Interviewer: A phenylalanine sits on a loop of this target, directly after an arginine. The protein is a FeoA family member from Methanoculleus, and the binder is an antibody Fv.

The target sequence: MQLTDLFPNERARVVAIEGGQCLCQHLALRGLAGGCTLTALSGRFGPVVVRISDETLVLGRGMARKIQVRKV

The starting design: VH: QVQLVQSGAEVKKPGASVKVSCKASGYTDTNVIMHWVRQAPGQGLEWMGWISAKYGLINYAQKVQGRVTMTADTSTSTAYMDLRSLRSDDTAVYYCARSNNYTPSMVWGQGTTVTVSS VL: DIVMTQTPLSLSVTPGQPASISCKSSQSLTDSNGNAELYWYLQKPGQPPQLLIYELSNRASGVPDRFSGSGSGTDFTLKISRVEAEDVGIYYCMQFHDASLTFGQGTKVEIK

Here is the predicted structure of the unmutated complex.
Amino acid sequence: MQLTDLFPNERARVVAIEGGQCLCQHLALRGLAGGCTLTALSGRFGPVVVRISDETLVLGRGMARKIQVRKV
Amino acid sequence: QVQLVQSGAEVKKPGASVKVSCKASGYTDTNVIMHWVRQAPGQGLEWMGWISAKYGLINYAQKVQGRVTMTADTSTSTAYMDLRSLRSDDTAVYYCARSNNYTPSMVWGQGTTVTVSS
Amino acid sequence: DIVMTQTPLSLSVTPGQPASISCKSSQSLTDSNGNAELYWYLQKPGQPPQLLIYELSNRASGVPDRFSGSGSGTDFTLKISRVEAEDVGIYYCMQFHDASLTFGQGTKVEIK
């Protein structure tokens, strides 16, 4: 499922990031990489906000659609 | 059901500031995004920004960046939009609109008319 | 910010006839699956905007099936298969692709 499909307070693991190496490196510097666990703070229809560990990350919805996750 | 009630109409001179309030009543989900959208007379809708009070997150439209401040008081369920250095082309109806985290529709306030004239 | 350009800006339609509104974005909005963060709103006279179409082609709850959205890349279309009197108002496309929103200029639809 895409990151944009999560509801608030749902936890998920990042399975894949669909994009070039540059995109993957930018997300990794922000703490978002394959295998990491995140919590959705935003809903399905607003800006995408996630928590990874103790940090909050805001993503554009277009970039968030490139992030595949699995609920845990 | 959530309702948004905005503050009353304002008349301002160029160079002044205006602060519009938007109070939510009804269902009290605090994990929401409040948008501010304005509409000049005879013109289209212009998004100004959004705020998430719960997480302290804000995003402003480039056109108003540097002149706008959005705040919220969670204890009163009230959001505020403060626009500074007013110009005559800031004359508009200012709307607040609240995102729903589970459905695509937003809830809109009734609008606040701000008139900027000499 | 992403610029959204609507055409036409005004449209006068005989009741029962189709209508079509174009919206163009300054950058591509569609993902690899053909989905987009593109929305259509109707603002009826004296009312706040109401959602018609979300995420490119999905009708919002209660929206009649005579309304349809489509498009790809930078080009998007709202179609009304048969315009009715209650369809008068100003139609806006809106993008939520990045963390900012932008609206098109609006298209005023009138009955002649």
């Amino acid at each position: 499922m895409q990151l944009t499909d999560l509801f608030p307070n749902e936890r998920a693991r990042v399975v894949a990031i669909e994009g070039g190496q540059c995109l993957c490196q930018h997300l990794a510097l922000r703490g978002l990489a394959g295998g990491c666990t995140l919590t959705a703070l935003s809903g399905r229809f607003g800006p995408v906000v996630v928590r990874i560990s103790d940090e909050t990350l805001v993503l554009g919805r277009g970039m968030a659609r490139k992030i595949q996750v699995r609920k845990v | 059901q959530v309702q948004l009630v905005q503050s009353g109409a304002e008349v301002k001179k160029p160079g002044a500031s205006v602060k519009v309030s938007c109070k939510a009543s009804g269902y009290t989900d605090t994990n929401v995004i409040m948008h501010w959208v304005r509409q000049a007379p005879g013109q289209g809708l212009e998004w100004m920004g959004w705020i998430s009070a719960k997480y302290g997150l804000i995003n402003y439209a480039q056109k108003v960046q540097g002149r706008v401040t959005m705040t919220a008081d969670t204890s009163t369920s009230t959001a505020y939009m403060d626009l500074r250095s007013l110009r005559s082309d800031d004359t508009a109806v200012y709307y607040c609109a609240r995102s729903n985290n589970y459905t695509p529709s937003m809830v809109w306030g009734q609008g606040t008319t701000v008139t900027v004239s000499s | 910010d992403i610029v959204m350009t609507q055409t036409p800006l005004s449209l006068s339609v005989t009741p029962g006839q189709p209508a079509s509104i174009s919206c163009k974005s300054s950058q591509s909005l569609t993902d690899s699956n053909g989905n987009a963060e593109l929305y259509w709103y109707l603002q009826k006279p004296g009312q706040p905007p109401q959602l018609l179409i979300y995420e490119l082609s999905n009708r919002a709850s209660g929206v009649p099936d005579r309304f349809s959205g489509s498009g790809s890349g930078t080009d998007f279309t709202l179609k009304i298969s048969r315009v009715e009197a209650e369809d008068v108002g100003i139609y806006y496309c809106m993008q939520f692709h990045d963390a900012s929103l932008t609206f098109g200029q609006g298209t005023k639809v009138e009955i002649k």

How do they meet?

Designer: That residue is target F45. The heavy chain covers a nearby nonpolar patch of L41, P47, V49 and V58, while light-chain acids face target R44, R61 and R65. Numbering is sequential along each chain. All structures here are computed, and each outcome comes from comparing modelled interfaces rather than from measurement.

Interviewer: What does light-chain Y39E do?

Designer: It is predicted to impair binding severely. This CDR-L1 tyrosine has no consistent target contact, yet with glutamate the complex cannot be modelled reliably. The contacts don't explain the loss, though a partly buried charge might.

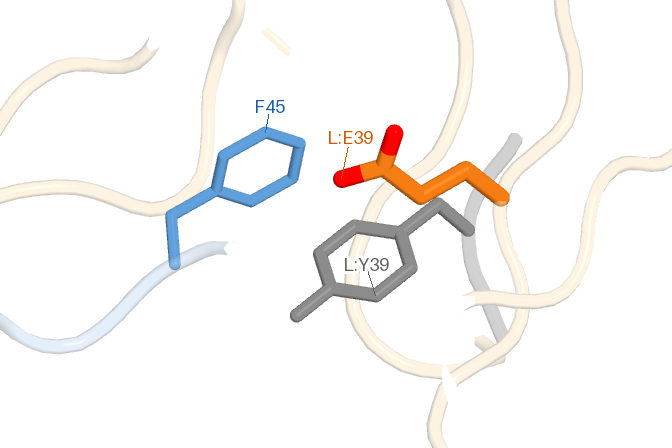
Light-chain Y39E near target F45, with the old side chain gray, the new one orange and the target blue. Only one of the repeated predictions is pictured each time, with dashes for its possible hydrogen bonds; the description keeps to bonds found in a majority of the models.

Interviewer: And heavy-chain W50K?

Designer: Predicted binding is far weaker. The CDR-H2 tryptophan lies against target P47 and V58, and the lysine variant finds no dependable placement. A flexible, charged chain probably cannot replace a broad ring on that nonpolar surface.

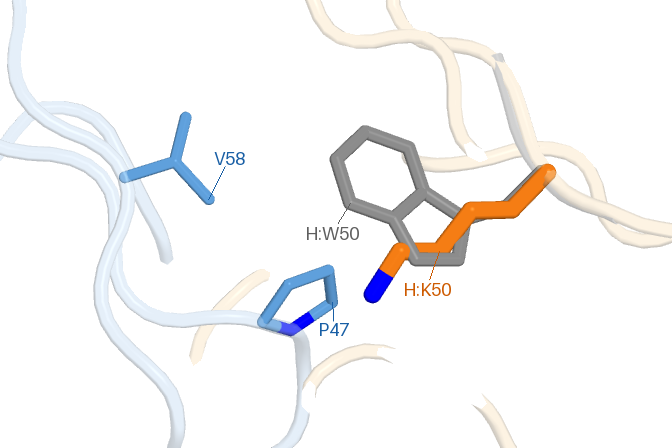
Heavy-chain W50K, overlaid on the earlier pose, with target P47 and V58.

Interviewer: What about light-chain E37Q with H97T?

Designer: The pair is predicted to be very harmful. E37 in CDR-L1 forms salt bridges with target R61 and R65, and H97 in CDR-L3 bonds backbone to backbone with R61 and G62. The variant's pose is uncertain. Lost charge is a plausible cause, but either change could be responsible.

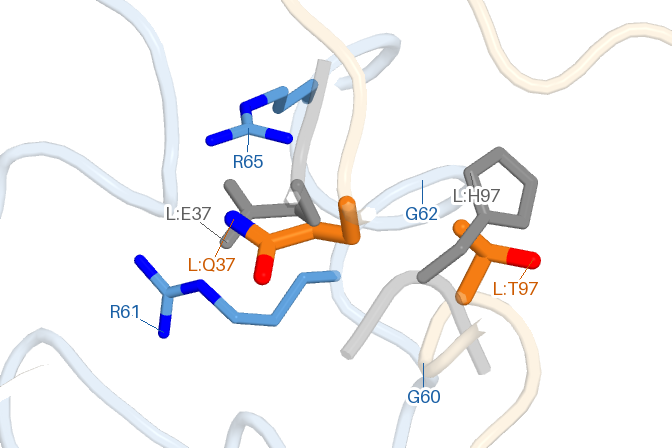
Light-chain E37Q and H97T with target R61, G62 and R65.

Interviewer: Suppose a charge is reversed, with light-chain E55R?

Designer: That is predicted to be harmless, without being a gain. This CDR-L2 position loses salt bridges to target R44, R61 and R65, and light-chain E37 loses its bridge to R61. The arginine hydrogen-bonds to the target R44 backbone and leans on F45, perhaps offsetting those losses and the nearby like charges.

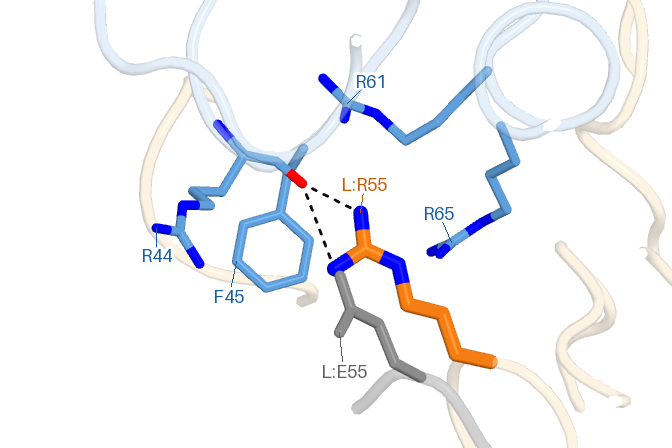
Light-chain E55R with target R44, F45, R61 and R65.

Interviewer: And light-chain E55M together with Y54F?

Designer: Predicted binding is weaker, so the start remains the working design. Framework position 54 meets target F45 with either ring, while methionine gives up the salt bridges and only grazes R65. It may lack arginine's compensating contacts, or the missing tyrosine hydroxyl may matter.

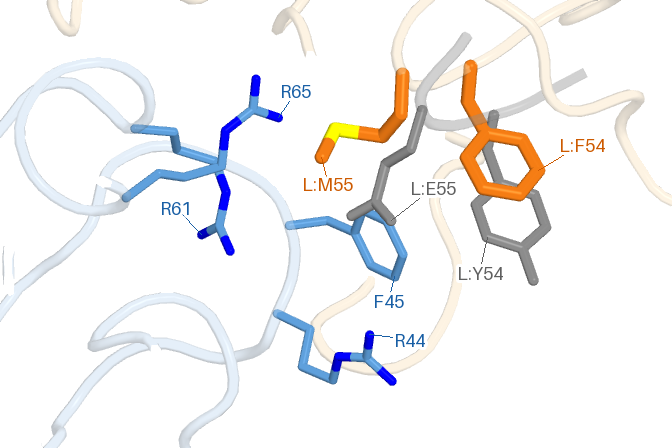
Light-chain Y54F and E55M with target R44, F45, R61 and R65.

Interviewer: How does heavy-chain L57Y fare with light-chain A99V?

Designer: This is predicted to improve binding, and both changes enter the working design. In CDR-H2, leucine touches target V49 and V58, whereas tyrosine touches V58 and T56, hydrogen-bonding to the latter's side chain and backbone. In CDR-L3, valine brushes target L59 as well as G60. Heavy-chain M106 and light-chain Y39 and M94 now meet F45, although heavy-chain W50, N101 and P104 lose contacts. Neither change can take sole credit.

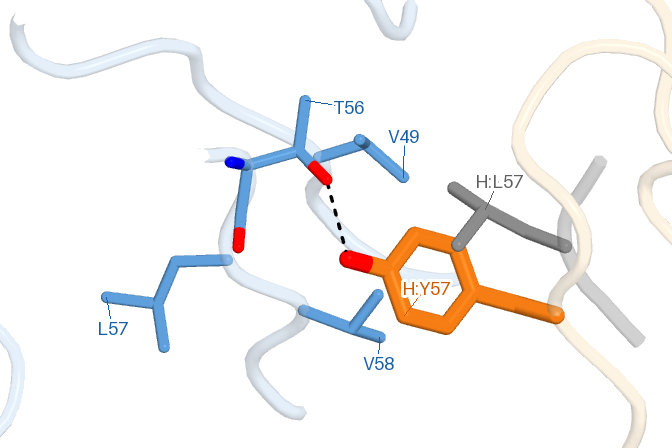
Heavy-chain L57Y with target V49, T56 and V58.

Interviewer: What comes of heavy-chain P104N plus light-chain E37R?

Designer: Much weaker predicted binding, with no trustworthy pose. The CDR-H3 proline only skims target R44 and F45, but may shape its loop. Arginine at 37 replaces the acid paired with target R61 and R65, so repulsion is another suspect.

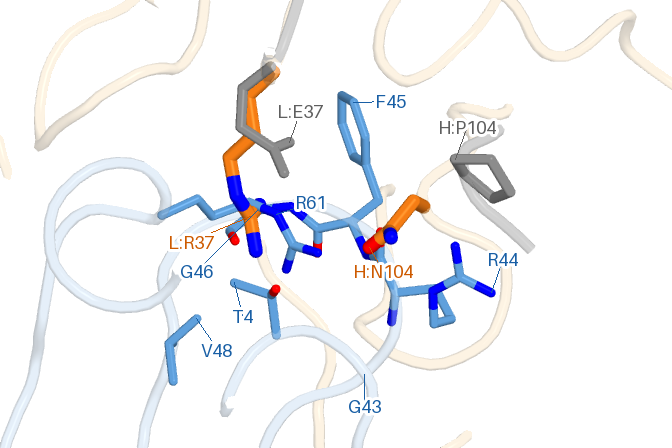
Heavy-chain P104N and light-chain E37R, overlaid on the earlier pose, with target R44, F45 and R61.

Interviewer: And heavy-chain M106S?

Designer: It is predicted to impair binding. The CDR-H3 methionine rests on target F45, while serine makes no lasting contact. Light-chain Y39 also leaves that ring, though heavy-chain P104 moves onto it. A small polar residue probably covers F45 less well.

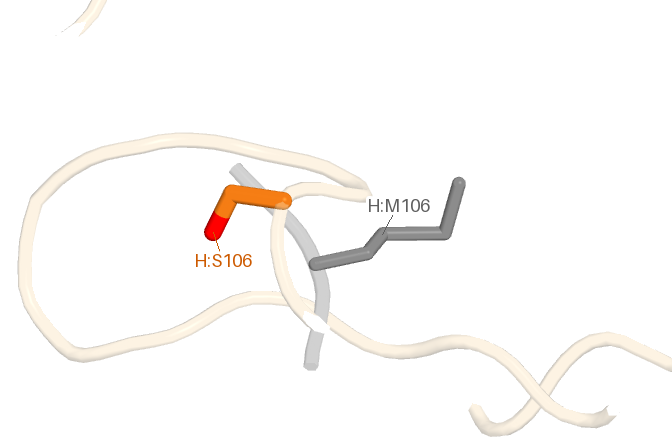
Heavy-chain M106S, with the old binder overlaid on the new pose and no target residue near enough to show.

Interviewer: Light-chain D31E keeps its charge. What happens?

Designer: The change is predicted to be very harmful. This CDR-L1 aspartate hydrogen-bonds to target Q2 and forms a salt bridge with R65. Glutamate still touches R65 but makes neither bond, suggesting that its extra carbon puts the acid out of position.

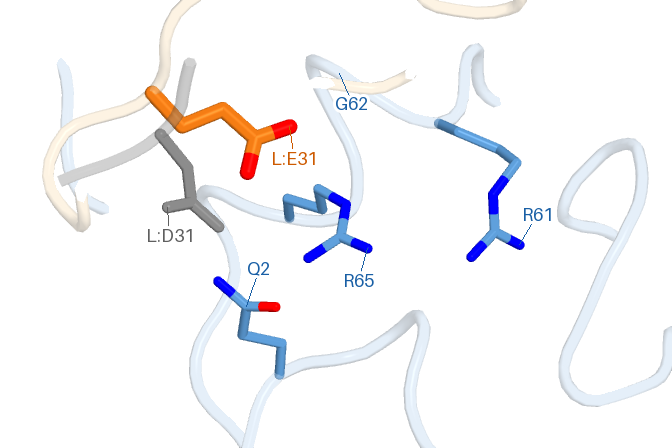
Light-chain D31E with target Q2 and R65.

Interviewer: What about heavy-chain S52F?

Designer: Predicted binding is stronger, and the working design takes it on. The CDR-H2 serine has no regular partner, whereas phenylalanine reaches target L41, S42 and V49. Covering this largely nonpolar patch seems to outweigh losses elsewhere, including the bridge from light-chain E55 to target R65.

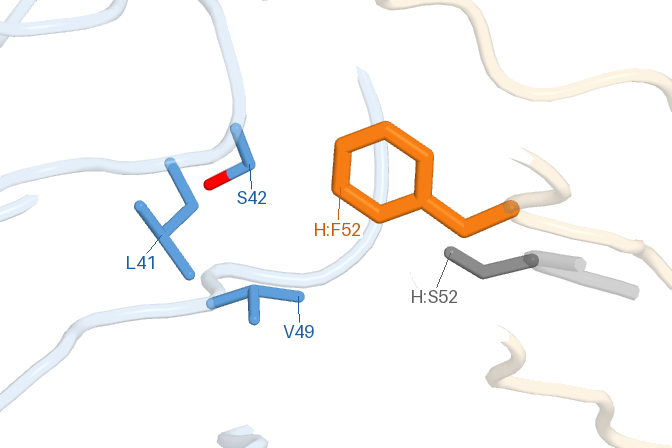
Heavy-chain S52F with target L41, S42 and V49.

Interviewer: And heavy-chain Y57L with light-chain F96A?

Designer: Together they are predicted to be helpful, and both are kept. The restored leucine gives up target T56 but holds V49 and V58. Alanine in CDR-L3 retains target F45 while releasing G46 and P47. Light-chain L101 now reaches F45, and E55 regains its bridge to R65. Less bulk may let the target loop settle better, though the trial doesn't separate the changes.

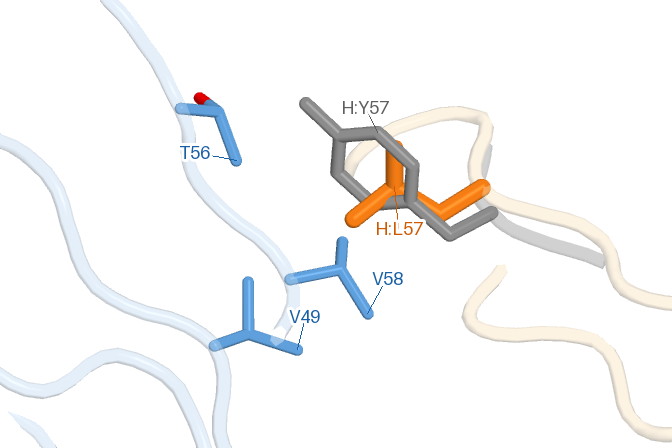
Heavy-chain Y57L with target V49, T56 and V58.

Interviewer: What does heavy-chain N101T do?

Designer: Predicted binding is about the same, so asparagine stays. Both residues touch target P8 and bond to R44 through the CDR-H3 backbone, which probably explains the tolerance.

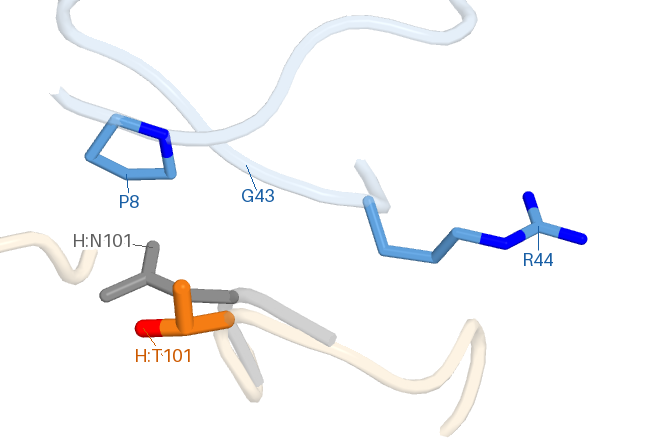
Heavy-chain N101T with target P8, G43 and R44.

Interviewer: And light-chain N33Q?

Designer: It is predicted to be harmless and is not adopted. Either amide in this CDR-L1 position only brushes target Q2, so the added length apparently matters little.

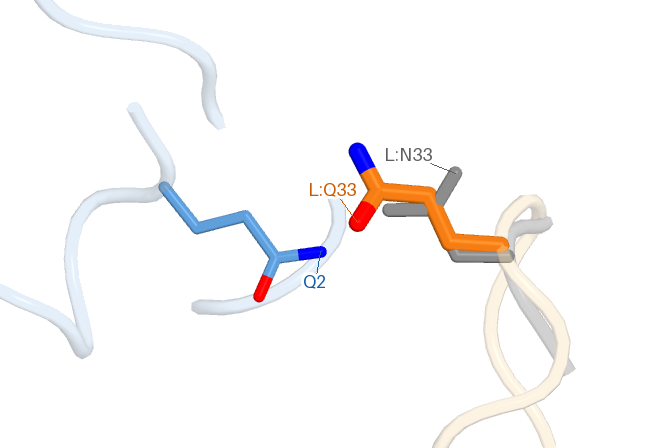
Light-chain N33Q with target Q2.

Interviewer: How about light-chain H97S with V99Q?

Designer: Predicted binding hardly moves, and the working design stands. Serine preserves the backbone bonds to target R61 and G62, which evidently don't require histidine. Glutamine keeps valine's contact with target L59 and adds packing and a hydrogen bond at V58, without a net benefit for the pair.

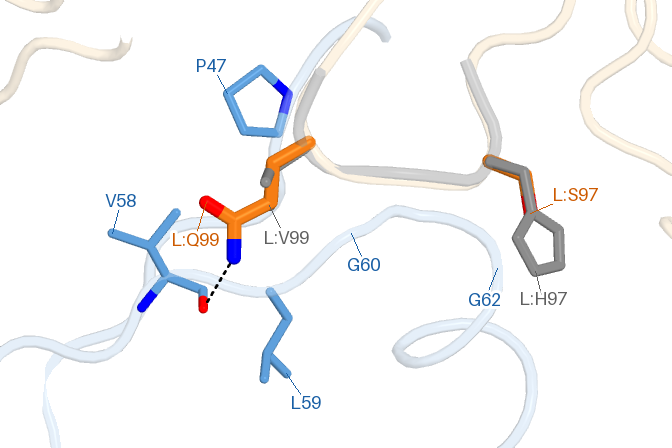
Light-chain H97S and V99Q with target V58, L59 and G62.

Interviewer: What follows from heavy-chain Y102V with light-chain A96Y?

Designer: They are predicted to impair binding greatly. The CDR-H3 tyrosine lies on target F7, while valine merely grazes R44. The new ring at 96 adds contacts with target G46 and P47, but light-chain L101 loses F45. Lost aromatic packing, crowding or both could be at work.

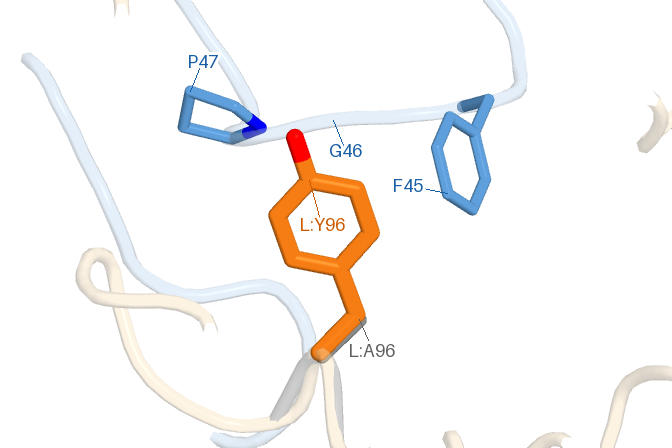
Light-chain A96Y with target F45, G46 and P47.

Interviewer: And light-chain D98T with L101F?

Designer: These CDR-L3 changes are predicted to be neutral and are left out. Position 98 scarcely meets target G60 either way. Phenylalanine keeps leucine's contact with F45 and adds G46, while light-chain V99 loses target L59, perhaps an even trade.

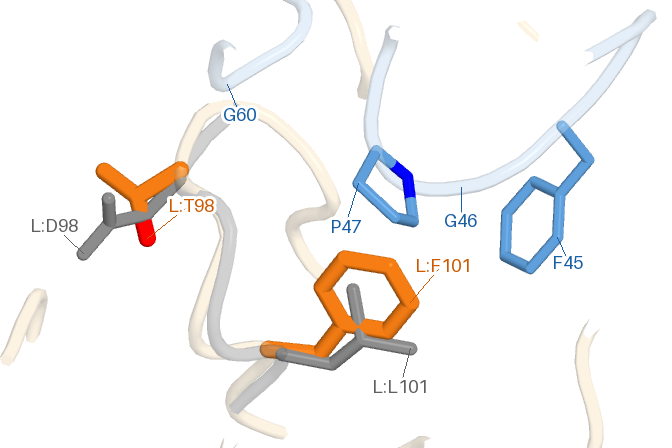
Light-chain D98T and L101F with target F45, G46 and G60.

Interviewer: Which design is best overall?

Designer: The one carrying heavy-chain S52F and light-chain F96A and A99V, with heavy-chain 57 back at leucine. Its interface is modelled with confidence, and its predicted binding is far stronger than the start's.

Its sequence: VH: QVQLVQSGAEVKKPGASVKVSCKASGYTDTNVIMHWVRQAPGQGLEWMGWIFAKYGLINYAQKVQGRVTMTADTSTSTAYMDLRSLRSDDTAVYYCARSNNYTPSMVWGQGTTVTVSS VL: DIVMTQTPLSLSVTPGQPASISCKSSQSLTDSNGNAELYWYLQKPGQPPQLLIYELSNRASGVPDRFSGSGSGTDFTLKISRVEAEDVGIYYCMQAHDVSLTFGQGTKVEIK

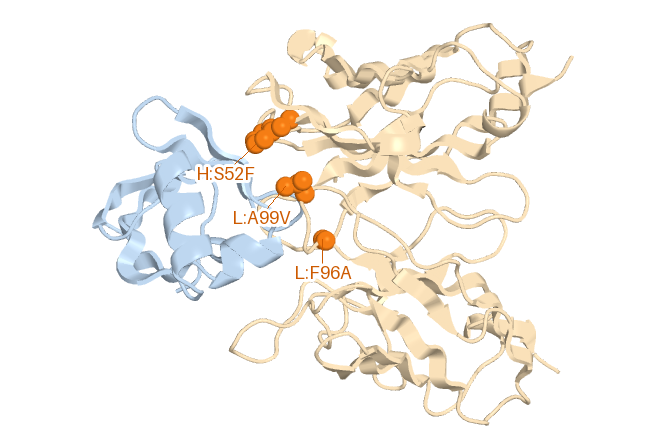
The final complex, with the target pale blue, the binder pale orange and side chains that differ from the start as orange spheres.

Interviewer: So what does this target want from a binder?

Designer: The predictions favor a nonpolar enclosure for target F45, built from heavy-chain M106 and light-chain Y39, M94, A96 and L101. A small residue at 96 looks preferable, though only paired changes support that. They also favor aromatic rings at heavy-chain 50 and 52, beside L57, over target L41, P47, V49 and V58, and possibly heavy-chain Y102 against target F7. Facing target R65 and R61, they favor aspartate specifically at light-chain 31 and probably glutamate at 37.

There is latitude at heavy-chain 101 and light-chain 97, which bond through their backbones, and at the peripheral light-chain 33 and 98. Light-chain 55 even accepts arginine. The predictions argue against putting charge at heavy-chain 50 or light-chain 39, shrinking heavy-chain 106 to serine, lengthening the acid at light-chain 31 and, less certainly, removing the one at 37.